# Designing a minibinder against SsrA-binding protein

Target, bacterial SsrA-binding protein: MGIKIIVENKKARHDYHILENYEAGIVLMGSEVKSLRQGQCNLKDSYVSFVGDEIFLQKAHISPYTASSYNNHNPERLRKLLLSRSEINKIHTAMSEKGLTCIPLKMYFSKGRVKVDIALAKGKNKGDKRADIKKRDVNREMRRALRHEKK

Starting minibinder: EPPFDPEYEEGLRRFYRFLRRFARSLGISDEEFERMAEEFRAQGYSEDEVGQMLLERLLARLAQ

Structure prediction before any mutation:
Amino acid sequence: MGIKIIVENKKARHDYHILENYEAGIVLMGSEVKSLRQGQCNLKDSYVSFVGDEIFLQKAHISPYTASSYNNHNPERLRKLLLSRSEINKIHTAMSEKGLTCIPLKMYFSKGRVKVDIALAKGKNKGDKRADIKKRDVNREMRRALRHEKK
Amino acid sequence: EPPFDPEYEEGLRRFYRFLRRFARSLGISDEEFERMAEEFRAQGYSEDEVGQMLLERLLARLAQ
Repeated sequence: MGIKIIVENKKARHDYHILENYEAGIVLMGSEVKSLRQGQCNLKDSYVSFVGDEIFLQKAHISPYTASSYNNHNPERLRKLLLSRSEINKIHTAMSEKGLTCIPLKMYFSKGRVKVDIALAKGKNKGDKRADIKKRDVNREMRRALRHEKK
Repeated sequence: EPPFDPEYEEGLRRFYRFLRRFARSLGISDEEFERMAEEFRAQGYSEDEVGQMLLERLLARLAQ
């Protein structure tokens, strides 16, 4: 009952210098887990982001599993990552203060749960700037909404 | 069934706290938020699934 690899982000290792890895949990629908068991997913161009103090995986593609009894969602919808508070703070600081990005390198089954290996990395490609602008649209709207909420 | 993981459960609790804050920012009362969550739970969804379903519903409200 060891680790079963679901998908690897091989392109990321060509596009980024990988600096430090973390194992994260990820909140999924049952239908998404079924799609992952069939290998129907892709981590290419996905990334990790923050809204406030909470960490998310963005643009990871998991094909919807249409056999379910309710509506499927956007295959690239925002997904919550689960890490310790200290790990989240370390990643947040590295991204905000050192200009690093955070990307998923692989997804795997471990002890009956899906885990994501995410890594602090430094990108090499100029084109990432335009993709970064697109990646932040949902986060920007969420931040605006949350800023209006009284503490 | 996955084994109990206290760090995973704590992370899930933080996720629900975030969801409640997000709902408030969209004008959703705590009572309405709990009704949405209980609606999903009554259908037999796990806490993971309920959390994700709540997030998707809140994002749909935000897009409106």

All structures and effects on binding described here were computed, not measured.

## The target's M29 loop and the binder's helices

Design 1 made the replacement E49->F in binder helix 3, where the glutamate lay against target M29 and hydrogen-bonded to the backbone of target G30. In the prediction, this seemed highly unfavorable to binding. No reliable pose emerged, perhaps because a phenyl ring cannot supply that hydrogen bond.

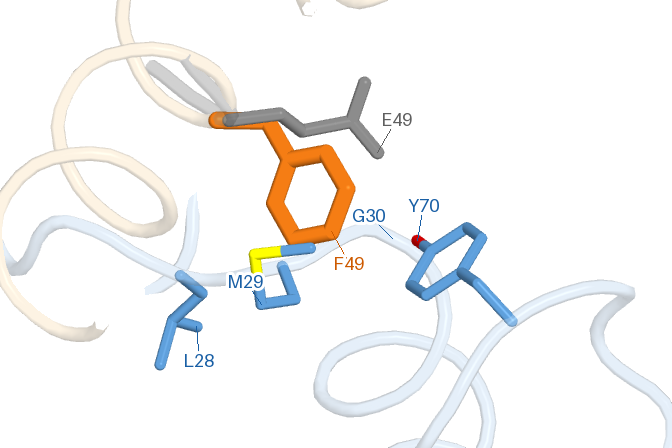
E49->F overlaid on the earlier pose near target L28, M29, G30 and Y70, with the old side chain gray, the new orange and target residues blue. In every panel, a dashed line is a polar contact in that particular model; the description keeps to bonds found in a majority of the models.

Design 2 combined E7->N + G11->W + L26->M in helix 1, at positions that grazed target S84, L82 and A145, respectively. It was flagged for a large predicted affinity loss. The binder could not be placed confidently; tryptophan may have overfilled the space beside glycine, but its effect was not isolated.

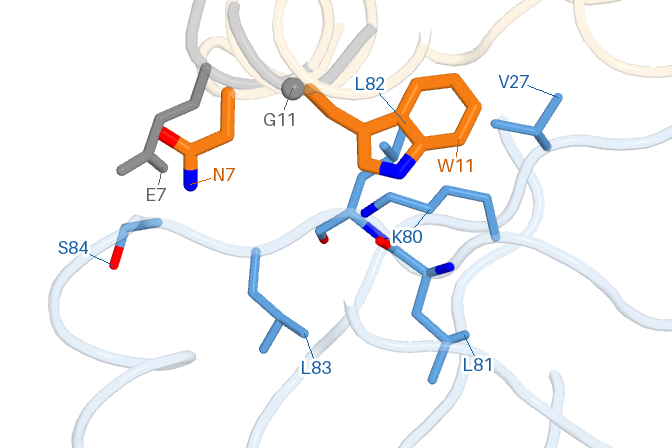
G11->W and E7->N overlaid on the earlier pose near target V27 and K80 through S84.

Design 3 carried E49->Y + Q52->M + L62->E. Originally, E49 contacted target M29 and G30, Q52 met target M29, R77 and the L78 backbone, and L62 rested on target E141 and M142. Computed affinity was far below that of the incumbent, the best design so far. Without a trustworthy pose, the loss could not be apportioned.

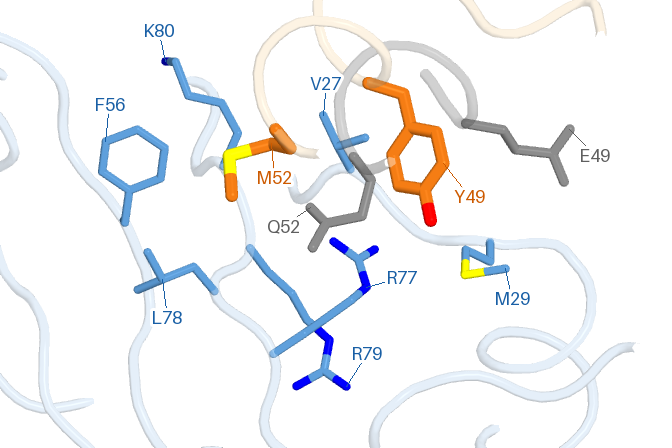
Q52->M and E49->Y with target M29, R77, L78 and their neighbors.

Design 4 introduced F18->R + R21->L. F18 sat among target V51, E54, F56, M142 and L146, while R21 brushed target L146 and E149. The modelled effect on binding was strongly unfavorable. The pose was uncertain, but placing a charge in a mostly hydrophobic patch was a plausible cause.

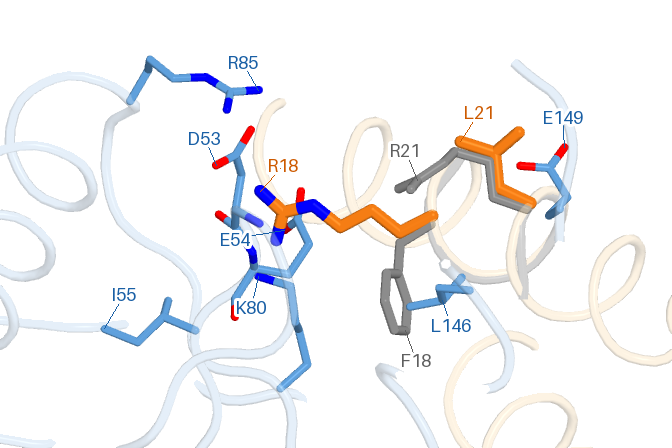
F18->R and R21->L overlaid on the earlier pose near target E54, K80, L146 and E149.

Design 5 tested E49->Y alone, replacing the contact with target M29 and G30. It appeared very unfavorable to predicted binding, and the starting design remained the incumbent. No dependable pose resulted; presumably tyrosine, despite its hydroxyl, could not reproduce the glutamate's fit against the backbone.

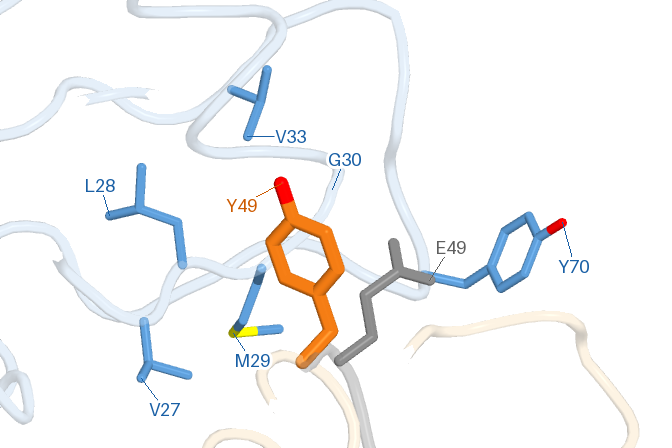
E49->Y beside target V27 through G30, V33 and Y70.

## Helix 1 and its surroundings

Design 6 made E7->V, where the glutamate only skimmed target S84. The prediction signalled a large affinity gain, making this the incumbent. V7 nestled against target L83 and S84, suggesting that a compact nonpolar group suited this surface better than a flexible acid. Elsewhere, binder P3 exchanged contact with target K111 for a backbone hydrogen bond to target R113, which lost its salt bridge with binder E9.

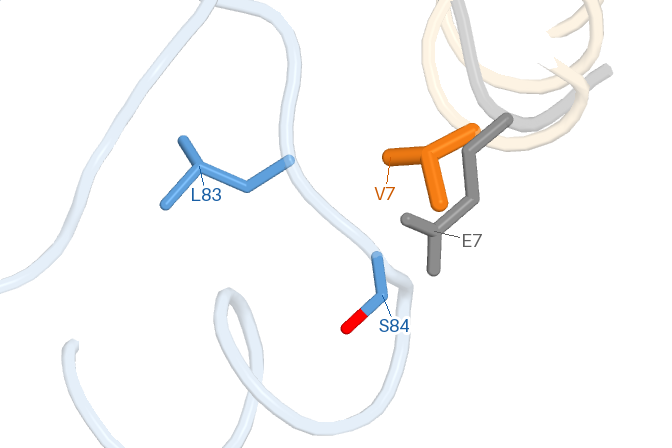
E7->V beside target L83 and S84.

Design 7 added F15->Y + F22->L + G51->A. F15 touched target V27 and K80, F22 touched target M142, and G51 had no steady partner. Predicted affinity was higher, and all three replacements were carried forward. Y15 additionally reached target F56, L22 additionally reached target L146, and A51 remained without a partner. Among other shifts, binder Y8 gained a hydrogen bond to the backbone of target I26, and the E9 salt bridge to target R113 returned. Broader hydrophobic packing probably helped, although no single replacement could be credited.

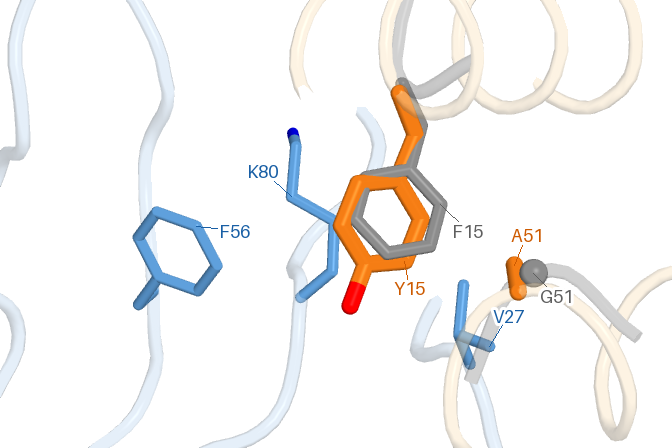
F15->Y and G51->A, shown with target V27, F56 and K80.

Design 8 paired E31->A + M53->L. E31, in helix 2, made no lasting target contact, while M53, in helix 3, leaned on target M29. The computed effect was neutral, so neither was kept. A31 stayed off the interface and L53 still met target M29, suggesting that either hydrophobic side chain could serve there.

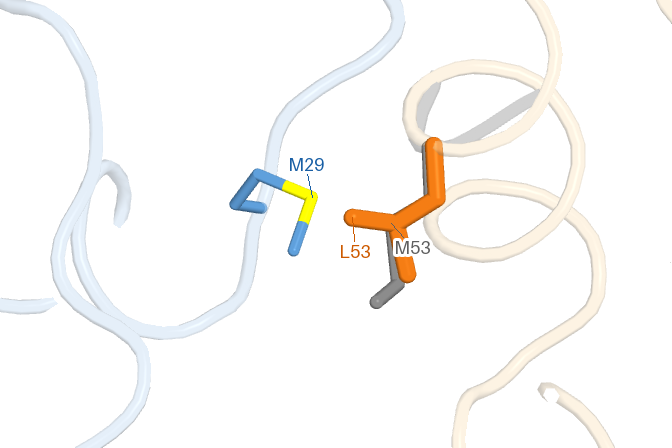
M53->L beside target M29.

Design 9 made S25->A, where the serine lay against target A145 and E149. This seemed inconsequential for predicted binding and was not retained. Alanine preserved both contacts, so the hydroxyl probably contributed little.

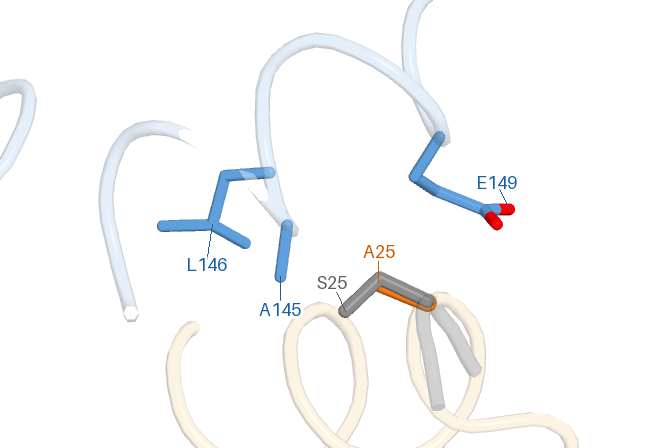
S25->A with target A145, L146 and E149.

Design 10 combined V7->L + Y8->E + F18->D. V7 touched target L83 and S84; Y8 met target G25, L82, R113 and the I26 backbone; F18 occupied the patch around target F56 and M142. The set was flagged for a severe predicted affinity loss. No convincing pose remained. Exchanging two aromatic rings for acids likely removed packing and introduced charges that were costly to bury.

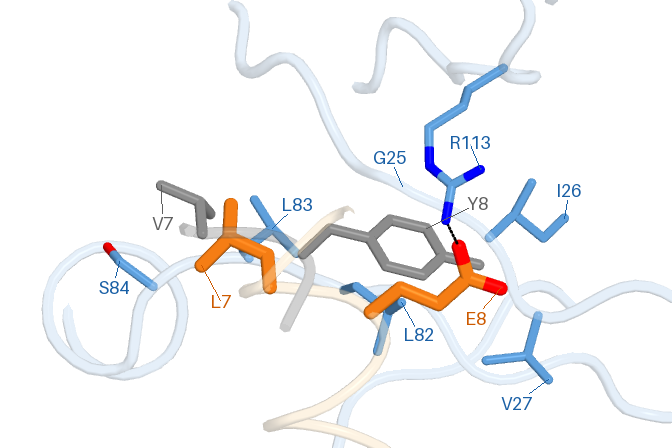
Y8->E and V7->L with target G25, I26, L82, L83, S84 and R113.

## Contacts across helices 1 and 3

Design 11 carried R21->V + R24->H + E49->R. R21 rested on target L146, R24 grazed target E149, and E49 engaged target M29 and G30. Modelled affinity was far lower than the incumbent's. H24 gained a hydrogen bond to target E149, but V21 and R49 made only glancing contacts. Losing the bond to target G30 may have outweighed that gain, consistent with the earlier replacements of binder E49.

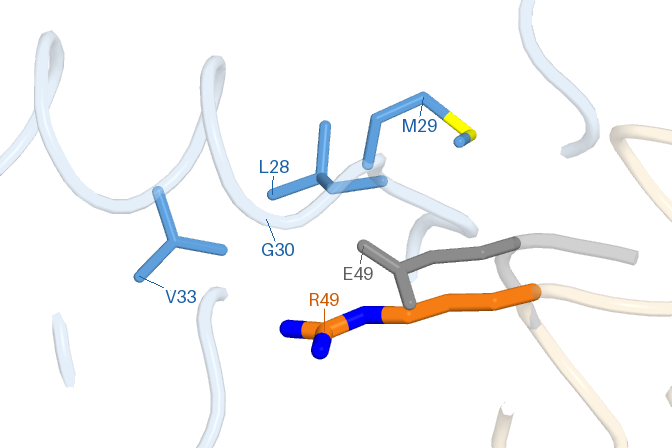
E49->R with target L28, M29, G30 and V33.

Design 12 introduced V7->Q + Y15->W + E49->W. The old residues contacted three target patches: L83 and S84; V27, F56 and K80; and M29 and G30. The predicted effect was strongly unfavorable. The complex could not be modelled confidently. Removing binder E49 might have sufficed, though the other replacements could also have contributed.

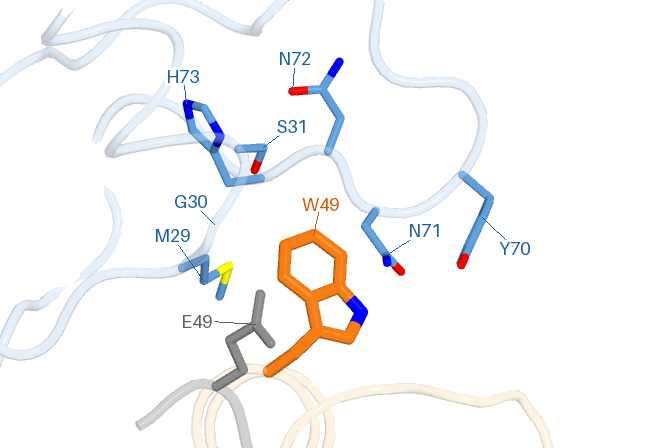
E49->W with target M29 through S31 and Y70 through H73.

Design 13 made D48->A + Q52->A. In the incumbent, D48 lightly touched target V27 and L28, while Q52 lay against target M29 and R77, hydrogen-bonding to the latter. The pair appeared favorable to computed binding and was carried forward. A48 kept its light contacts, and A52 retained only target M29. Binder E56 now met target R77 and binder P3 regained its bond to target R113, while binder Y8 lost its hydrogen bond and E9 its salt bridge. The contacts did not clearly explain the gain; small, helix-favoring alanines may have settled more easily against this partly nonpolar surface.

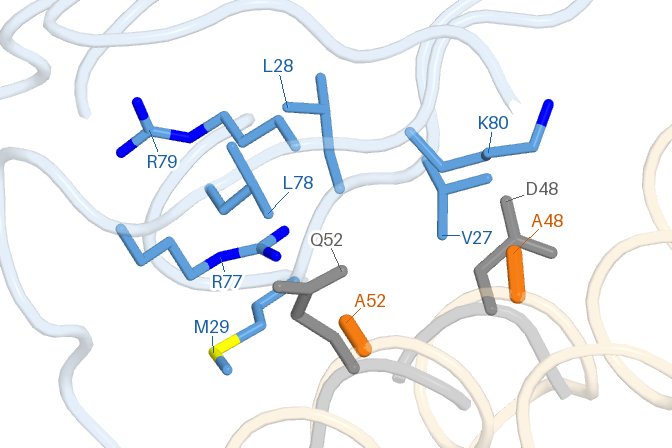
Q52->A and D48->A with target V27 through M29 and R77 through K80.

## Helix 2 and scattered interface positions

Design 14 tested R24->A, where the arginine scarcely reached target E149. The prediction indicated little change in affinity, and the incumbent stood. Alanine made similarly faint contact, suggesting that the opposite charges had not formed a useful pair.

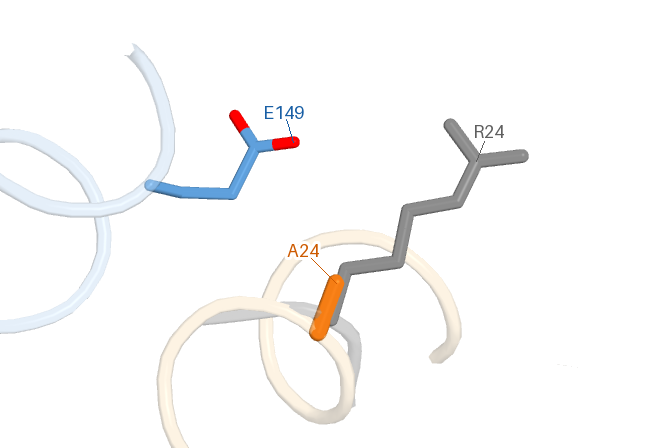
R24->A beside target E149.

Design 15 made F40->Y at a helix 2 position with no persistent target contact. Computed affinity was similar to the incumbent's, and the replacement was dropped. Tyrosine also found no target partner, presumably being too distant to matter.

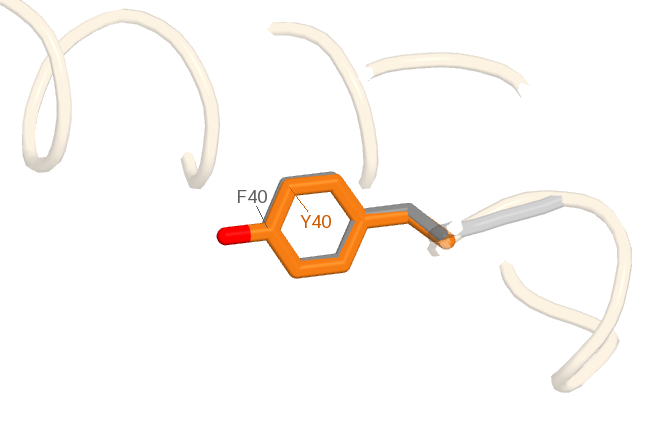
F40->Y, with no target residue near enough to be drawn.

Design 16 tested L55->A, shortening a helix 3 side chain that rested on target L78. The modelled effect was neutral, and leucine stayed. Alanine lost that contact while binder R24 gained one with target E149, so the leucine's contribution was probably either small or offset.

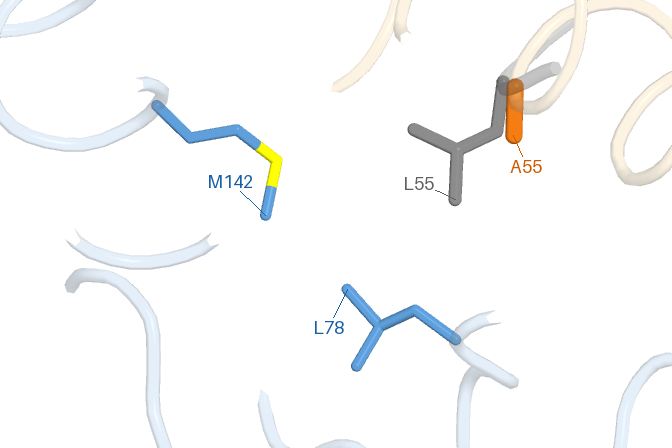
L55->A with target L78 and M142.

Design 17 paired E34->D + Y45->H. E34 had no steady target contact, whereas Y45, in a binder loop, touched and hydrogen-bonded to target N71. The pair seemed to make little difference to predicted binding and was not adopted. Neither new residue engaged the target, but binder E9 regained its salt bridge with target R113 and binder R14 met target R85. The bond to target N71 was apparently dispensable or compensated.

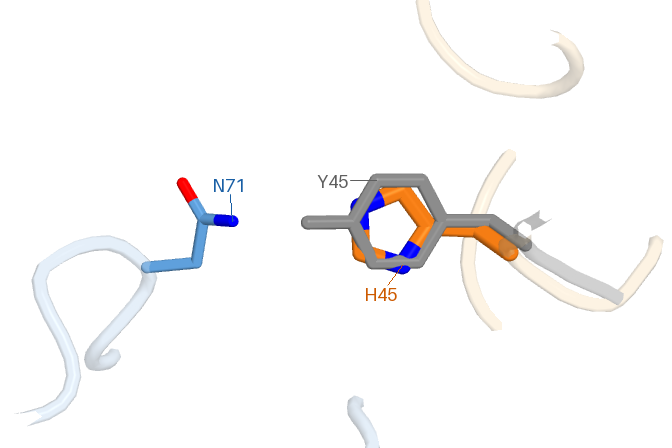
Y45->H beside target N71.

## The whole interface

The best overall was design 13, carrying E7->V + F15->Y + F22->L + D48->A + G51->A + Q52->A. Its predicted binding was far better than that of the starting design, and its interface was modelled with confidence.

Final sequence: EPPFDPVYEEGLRRYYRFLRRLARSLGISDEEFERMAEEFRAQGYSEAEVAAMLLERLLARLAQ

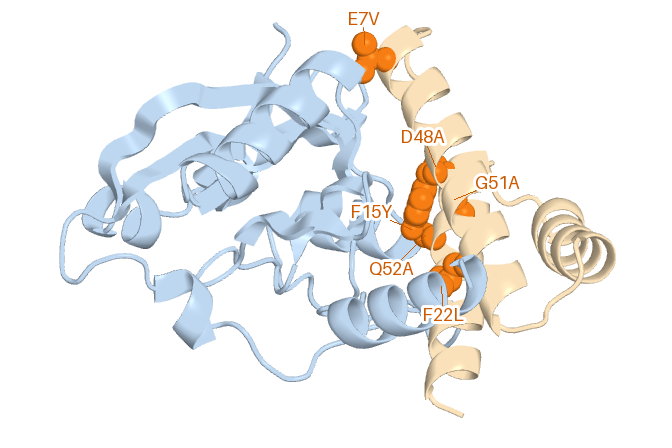
The final complex, with the target pale blue, the binder pale orange and side chains that differ from the start as orange spheres.

The predictions favored a largely hydrophobic face on binder helix 1. The clearest gain came from valine at position 7, against target L83 and S84. Aromatic residues filled out that face: Y8 on target L82 and R113, Y15 on target V27, F56 and K80, and F18 among target V51, F56, M142 and L146, with binder L22 alongside. Support for these came from combined replacements only.

On helix 3, the predictions favored glutamate at position 49, bonded to the backbone of target G30, and alanines at 48 and 52 as a pair. Binder positions 24, 25, 31, 34, 40, 45, 53 and 55 tolerated the replacements tried without evident benefit. The computed results argued against aromatic residues at 49 and, less directly, against arginine there, charges at 8 or 18, and bulk at 11.